Changing an antibody interface against a YciI family protein

The target is a YciI family protein from Telluribacter, and the sequence used here may be just one domain of it. The site is a helical surface where leucines and a proline sit among charged and polar residues, bordered by strands and loops. The binder is an antibody Fv, made of heavy-chain and light-chain variable domains.

Target sequence: MLYVIHAYDYTDEQALQRRLEVRPQHLETVRQLKADGHFVIGGALLSPDDQMIGSMMVVDFADETSLRQWLDHDPYVQGRVWEKIDVKPFREAKV

Starting antibody: VH: QVQLQQSGAEVKKPGESLKISCEASGYIFEYYVIGWVRQMPGKGLEWMGIIDVDDSITRYSPPFQGQVTITADRSITTAYLEWSSLKASDTAMYYCARLNTKGGTLGYDPWGQGTLVTVSS VL: DIQMTQSPDSLAVSLGERATINCESSQTLLDSLTGKIRLAWYQQKPGQPPKLLISWASTRASGVPDRFSGSGSGTSFTLTISSLQAEDVAVYYCQQNYVVLTTFGQGTRLEIK

Predicted complex (target, then binder):
């Protein structure tokens, strides 16, 4: 089952610094997710002035429970990078 | 082992261009932020700016905005500091450093060995 | 911009004695979301690049001797060397990592008396 994840960063003055510090661990976790066949696409969400304000990922998990368990250990959750996380089932358009 | 190897010392005249390098090894280059620091003779450390290697976005400390250009080349894991027109006041030691995120630490580690730039007529 | 002010500008301390270096920030360095203090200390020995000593105001970096300790909260921070050794002759810098545009203190030169 595909899921789309929209995650939005905290907006305090330290938010970008926290993201930059924690990102290597987050990217290593995502790299492992890709190697295990669970990662489709993802990256940073940007403001109009090109500042990172969040993340988007499309991932493949058996169910939402297993996805939520994985998310709970994401360095961006534990490191206070992501404030809000929205998860929706996702169907790719055939084009 | 994580290393930052900087290019060698430079002797230049005012008005000349210069590009110095910081070659990274022992880690995944695009995961990390690289910063540049100036140390004028007998003076303290001055933060110049950073590059996020992942997206090539740079952020400069105000005195250096528009005075230098920070770039990176992922294919050779190298960051650069560039002047289009050197001034005598650019005479200094220049360090690169990587934002450290391992072992629960905060700060820049490691540092390059430094590149001495001398600008005189 | 967050200003970092060190005191003294220089000090001389006898071998085996305590050295104390102070750092003051123009605003708090406490990240209230994580509870962590975003202050680091660096040592720069003559002719060498800087070396990270202390993270999070009080946490020694790997390989740093336990005679180095950091303390402080709010806007006031202290680096202490409990028993000065000859190899501790250096310039010491505090640094805020509260925002991405980090700043250093002006440095404190430590010499053997």
């Amino acid at each position: 089952m595909l899921y789309v994840i929209h995650a939005y960063d905290y907006t305090d003055e330290q938010a970008l610094q926290r993201r930059l510090e924690v990102r290597p661990q987050h990217l290593e976790t995502v790299r492992q997710l890709k190697a295990d066949g669970h990662f489709v696409i993802g990256g940073a969400l940007l403001s109009p002035d090109d500042q990172m304000i969040g993340s988007m990922m499309v991932v493949d998990f058996a169910d939402e429970t297993s996805l939520r368990q994985w998310l709970d250990h994401d360095p961006y959750v534990q490191g206070r990078v992501w404030e809000k996380i929205d998860v929706k089932p996702f169907r790719e358009a055939k084009v | 082992q994580v290393q930052l190897q900087q290019s060698g010392a430079e002797v230049k005249k005012p008005g000349e261009s210069l590009k110095i390098s910081c070659e990274a090894s022992g880690y995944i280059f695009e995961y990390y932020v690289i910063g540049w620091v100036r140390q004028m003779p007998g003076k303290g450390l001055e933060w110049m700016g950073i590059i996020d290697v992942d997206d090539s976005i740079t952020r400069y400390s105000p005195p250096f905005q528009g005075q230098v250009t920070i770039t990176a080349d992922r294919s050779i894991t190298t960051a650069y500091l560039e002047w289009s027109s050197l001034k005598a006041s650019d005479t200094a030691m220049y360090y690169c450093a990587r934002l450290n995120t391992k072992g629960g630490t905060l700060g820049y580690d490691p540092w390059g060995q430094g590149t001495l730039v001398t600008v005189s007529s | 911009d967050i200003q970092m002010t060190q005191s003294p500008d220089s000090l001389a301390v006898s071998l085996g004695e305590r050295a104390t270096i102070n750092c003051e920030s123009s605003q708090t360095l406490l990240d209230s979301l994580t509870g962590k203090i975003r202050l680091a200390w660096y040592q720069q020995k003559p002719g060498q690049p800087p070396k990270l000593l202390i993270s999070w105001a009080s946490t020694r970096a790997s390989g740093v001797p336990d005679r180095f300790s950091g303390s402080g909260s709010g806007t006031s921070f202290t680096l202490t060397i409990s028993s000065l050794q000859a190899e501790d002759v250096a310039v010491y810098y505090c640094q805020q990592n509260y925002v991405v545009l980090t700043t250093f203190g002006q440095g404190t030169r430590l010499e053997i008396k």

Every structure here is a model, and every statement about binding is a prediction drawn from it, not a measurement. Residues are numbered sequentially along each chain, without an antibody numbering scheme. Each design is compared with the parent sequence, the best one up to that point.

The first design combines heavy-chain Y31→Q, I57→N and R59→T with light-chain T34→H. In the parent, Y31 rests on target P24 and L27, I57 grazes target D50, R59 hydrogen-bonds to target Q51, and T34 lies against target R80. Predicted affinity falls sharply. The model cannot place the antibody reliably, and no single substitution can be blamed.

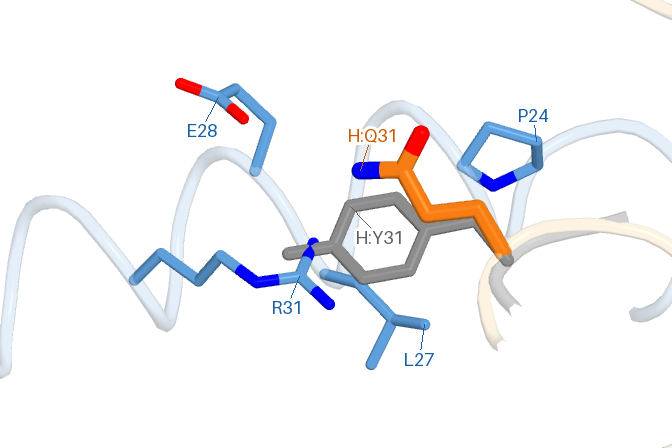
Heavy-chain Y31→Q near target P24, L27, E28 and R31, with the old side chain in gray, the new one in orange and target residues in blue. Throughout, dashed lines are the polar contacts of just the one model drawn; only those that persist from model to model count as bonds in the text.

Next come heavy-chain I28→L, Y31→E and Y32→W with light-chain L33→I. The original residues touch, respectively, target R31; P24 and L27; P24; and Y10, R18 and R80. The set is predicted to impair binding. W32 and I33 keep their partners and E31 forms a salt bridge with target R31, but E31 leaves P24 and L28 only brushes R31. Target L20 also loses contact with heavy-chain L99 and light-chain V100, so lost packing may outweigh the new charge pair.

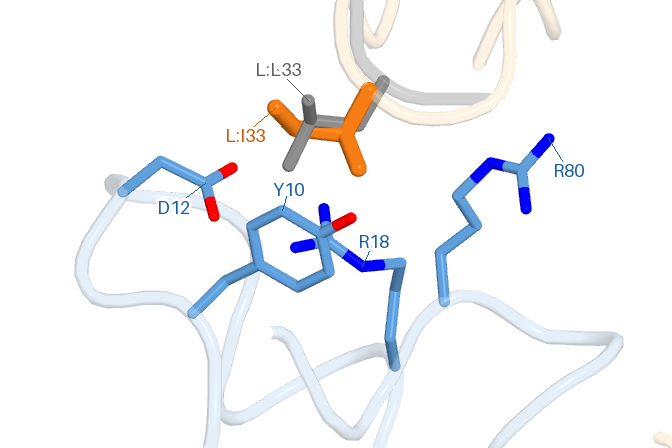
Light-chain L33→I with target Y10, D12, R18 and R80.

Light-chain T34→M lengthens a CDR-L1 residue that lies against target R80. Predicted affinity holds steady, and the parent stays. Methionine also reaches target R18 and G79, but heavy-chain L99 loses target L20, which may cancel any gain.

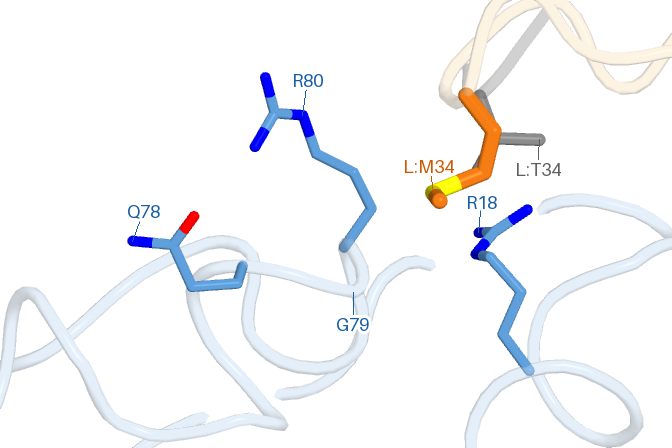
Light-chain T34→M beside target R18, Q78, G79 and R80.

In CDR-L3, light-chain Y98→E replaces a tyrosine that both leans on and hydrogen-bonds to target Q14. This is predicted to impair binding severely, and no dependable binding geometry emerges. One plausible cause is repulsion between the glutamate and the nearby acidic target residues D12 and E13.

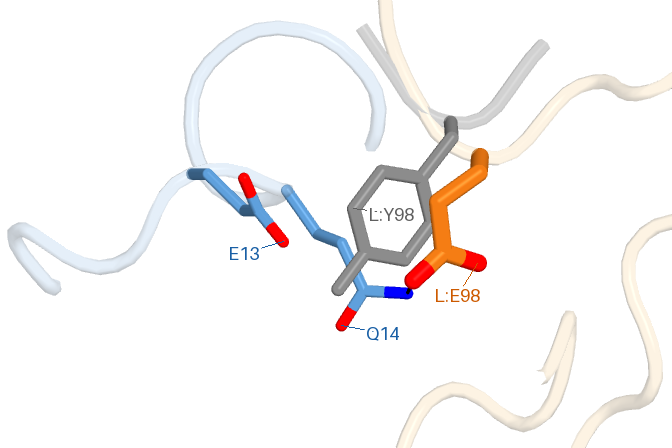
Light-chain Y98→E near target E13 and Q14.

Heavy-chain L106→F enlarges a CDR-H3 residue that just reaches target E21. Predicted affinity rises, and this becomes the parent sequence. The ring lies against target Q17 and E21, probably covering space that leucine left open; even polar side chains have carbon stems that a ring can rest on. Elsewhere, heavy-chain Y31 gains hydrogen bonds to target E28 and R31, while a few contacts, including that of heavy-chain T101 with target Q25, disappear.

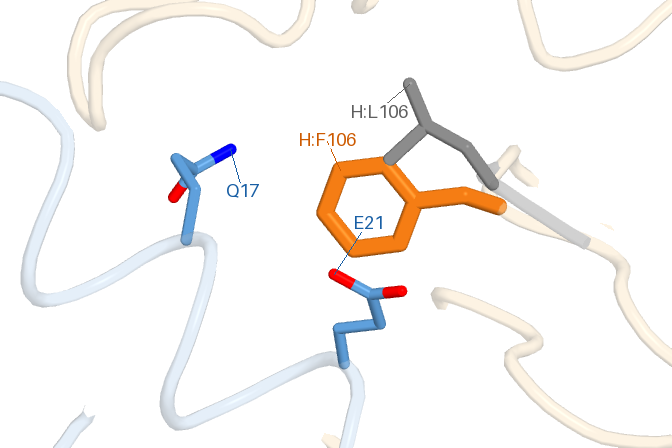
Heavy-chain L106→F with target Q17 and E21.

On this parent, light-chain Y98 still rests on target Q14, and the next design makes Y98→H. Predicted affinity drops steeply. Histidine touches Q14 and hydrogen-bonds to it, so the local contacts do not explain the fall, although heavy-chain R59 and L99 lose their contacts with target L16 and L20.

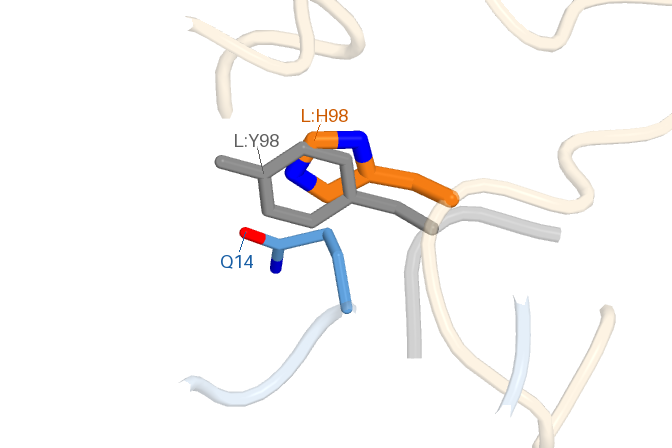
Light-chain Y98→H beside target Q14.

Heavy-chain D55→M changes a CDR-H2 aspartate that makes only glancing contact with target M52. The substitution is predicted to improve binding and is carried forward. Methionine settles against target A44, and a flexible nonpolar chain likely suits this hydrophobic strand surface better than a charge does. The same L16 and L20 contacts vanish as in the previous design, so their loss alone need not be costly.

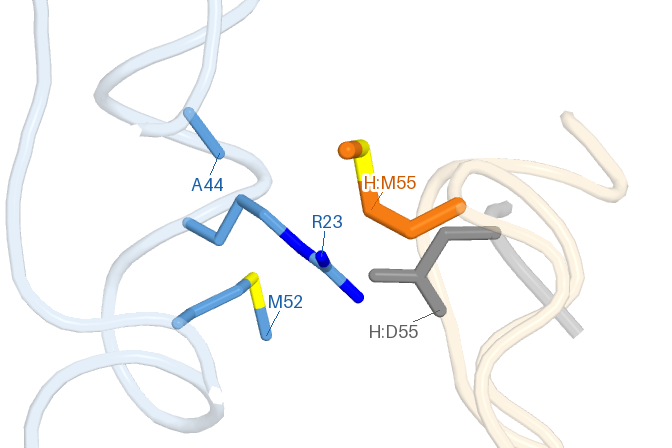
Heavy-chain D55→M among target R23, A44 and M52.

Light-chain V99→I adds one carbon to a CDR-L3 residue touching target E13. Predicted binding is essentially unchanged, so valine stays. Isoleucine meets the same partner and seems to add little.

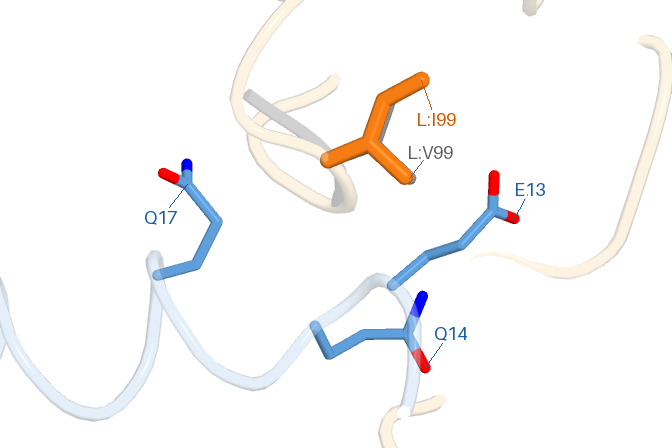
Light-chain V99→I with target E13, Q14 and Q17.

Heavy-chain R59→K exchanges the basic CDR-H2 residue that hydrogen-bonds to target Q51. Predicted affinity neither rises nor falls, and the parent is kept. Lysine makes that bond too, suggesting that either long donor can serve.

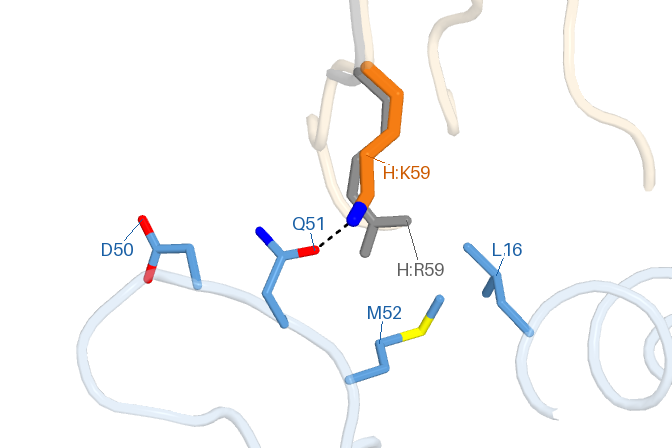
Heavy-chain R59→K near target L16, D50, Q51 and M52.

Light-chain Y98→R puts a positive charge in place of the ring against target Q14. The design is predicted to bind about as well as the parent and is not adopted. Arginine keeps the Q14 contact and forms a salt bridge with target E13. That pairing may only make up for the missing ring, since charges must shed water to meet.

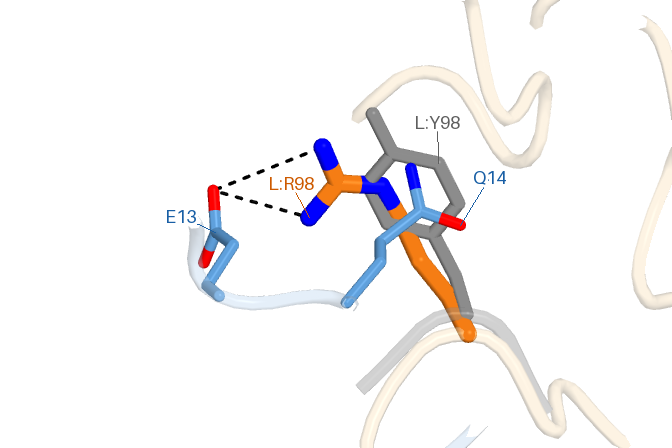
Light-chain Y98→R with target E13 and Q14.

In CDR-L1, light-chain K36→Y replaces a lysine that forms a salt bridge with target E21. Predicted affinity falls. Tyrosine hardly reaches E21 and cannot complement its charge, which is the likely cost. Heavy-chain Y31 also loses its hydrogen bond to target R31.

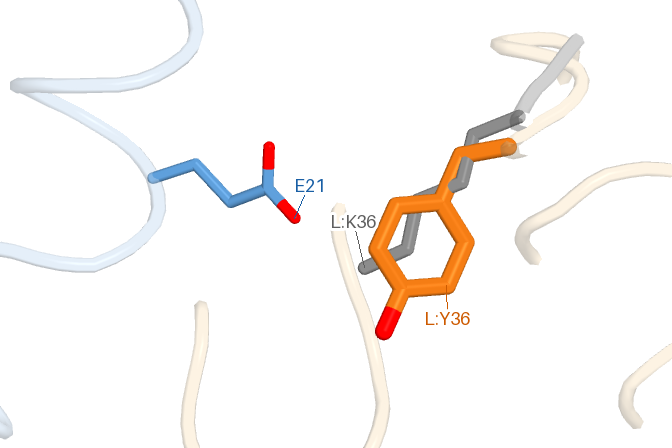
Light-chain K36→Y beside target E21.

Light-chain Y98→N brings a small amide to the position facing target Q14. Predicted affinity stays level, and tyrosine is retained. Asparagine still touches Q14, and neighboring light-chain N97 gains a hydrogen bond to target Q17 as a few other contacts slip away. A ring therefore appears dispensable here, which leaves the histidine result unexplained.

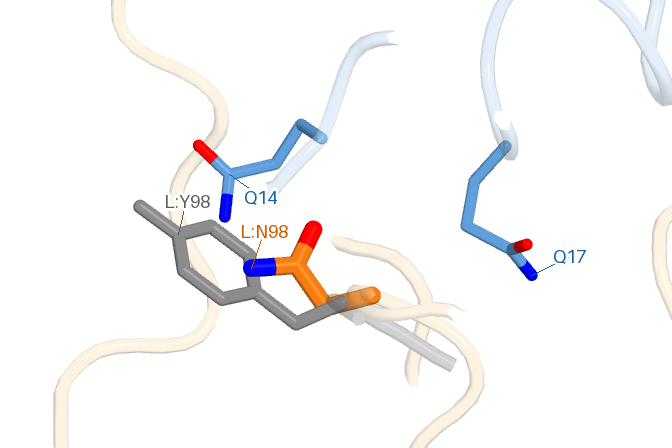
Light-chain Y98→N near target Q14 and Q17.

Light-chain V99→Y puts a ring where valine meets target E13. The model predicts a large loss of affinity. Yet tyrosine hydrogen-bonds to E13 and makes a backbone-mediated bond to target Q17, while light-chain L33 comes away from target R80. Since isoleucine is tolerated, the greater bulk may be disturbing the fit of the light chain.

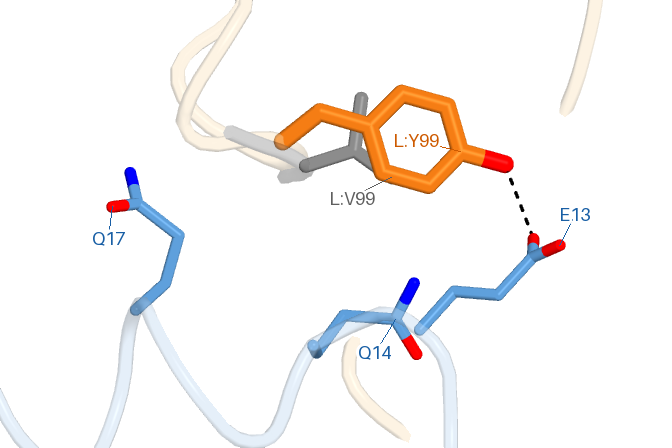
Light-chain V99→Y with target E13, Q14 and Q17.

Heavy-chain Y32→F removes the hydroxyl from a CDR-H1 ring resting on target P24. Predicted binding is unaffected, and the parent stands. Phenylalanine covers the proline too, so the hydroxyl appears unimportant.

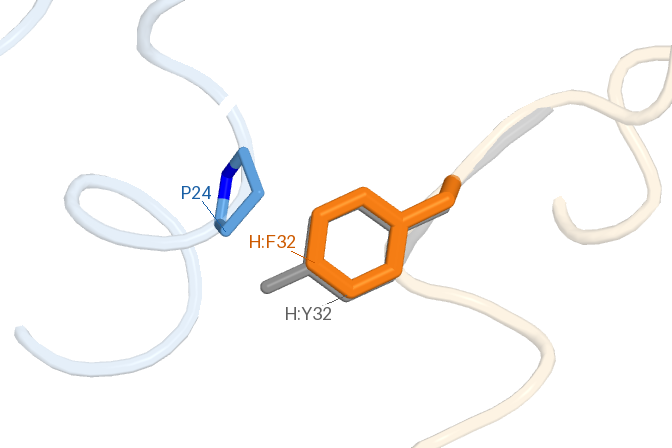
Heavy-chain Y32→F against target P24.

Another design joins heavy-chain D52→E, D54→F and K102→V with light-chain N97→Y. In the parent, D52 forms a salt bridge with target R23, D54 and K102 have no consistent partner, and N97 has a backbone-mediated hydrogen bond to target Q17. Together they are predicted to improve binding, and all four enter the parent sequence. E52 keeps the salt bridge while lying against target R23 and M52, F54 covers target L27, V102 skims target Q25, and Y97 rests on Q17. Extra packing with the charge pair preserved is a likely reason, though the individual contributions cannot be separated.

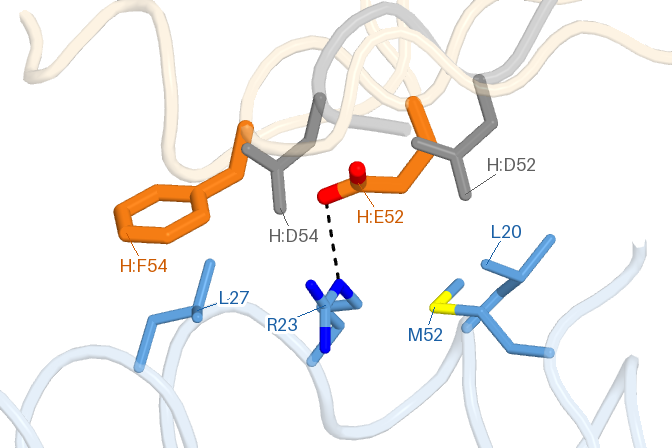
Heavy-chain D52→E and D54→F with target L20, R23, L27 and M52.

Heavy-chain Y31→Q, Y32→M and T58→K are then combined with light-chain Q27→Y. Beforehand, Y31 spans target P24, L27 and E28 and hydrogen-bonds to E28, while Y32 touches P24. T58 has a backbone-mediated hydrogen bond to target Q51, and Q27 hydrogen-bonds to target E13. Predicted affinity falls a long way. Q31 keeps only faint contact, and the other three hold no lasting partner. Losing two rings from the helix may matter, but the hydrogen bonds go at the same time.

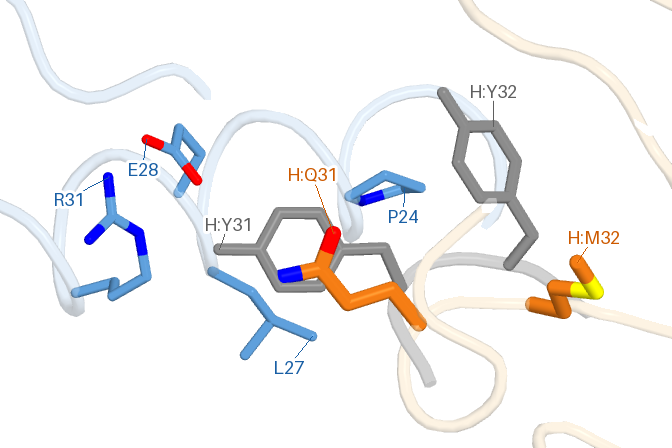
Heavy-chain Y31→Q and Y32→M near target P24, L27, E28 and R31.

Heavy-chain I57→Y alters a CDR-H2 residue that now sits against target M52. It is predicted to impair binding. Tyrosine contacts target D50 instead, heavy-chain M55 loses target A44, and heavy-chain T58 loses its bond to target Q51. The ring may be too large for the loop to stay seated on the strands.

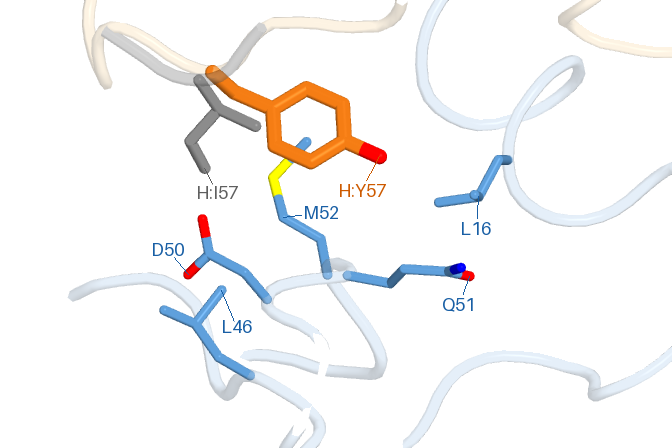
Heavy-chain I57→Y among target L16, L46, D50, Q51 and M52.

The best design carries heavy-chain D52→E, D54→F, D55→M, K102→V and L106→F with light-chain N97→Y. Its predicted affinity is far above that of the starting antibody, and its interface is modelled with confidence.

Final antibody: VH: QVQLQQSGAEVKKPGESLKISCEASGYIFEYYVIGWVRQMPGKGLEWMGIIEVFMSITRYSPPFQGQVTITADRSITTAYLEWSSLKASDTAMYYCARLNTVGGTFGYDPWGQGTLVTVSS VL: DIQMTQSPDSLAVSLGERATINCESSQTLLDSLTGKIRLAWYQQKPGQPPKLLISWASTRASGVPDRFSGSGSGTSFTLTISSLQAEDVAVYYCQQYYVVLTTFGQGTRLEIK

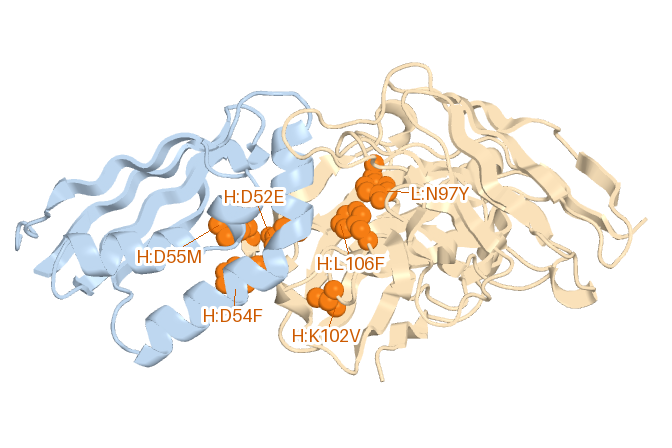
The final complex, with the target in pale blue, the antibody in pale orange and side chains that differ from the start as orange spheres.

For this target, the predictions favor rings along the helix: heavy-chain Y31, Y32 or F32, and F54 over target P24, L27 and E28, heavy-chain F106 at target E21, and light-chain Y97 at target Q17. Of the added rings, only F106 is tested alone. On the strands they favor nonaromatic, nonpolar side chains, with heavy-chain M55 at target A44 and I57 at target M52. They also favor keeping charges matched, with heavy-chain E52 facing target R23, light-chain D31 facing target R18, and light-chain K36 and R38 near target E21. Light-chain L33 against target Y10 and R80, and V100 against target L16, Q17 and L20, round out the modelled interface.

The predictions argue against tyrosine at heavy-chain 57 or light-chain 36 and 99, and against glutamate or histidine at light-chain 98, where tyrosine, arginine and asparagine all serve. Every design that replaces heavy-chain Y31 also has lower predicted affinity, though always alongside other substitutions. A new hydrogen bond or salt bridge is not enough on its own: the designs predicted to improve all add nonpolar packing.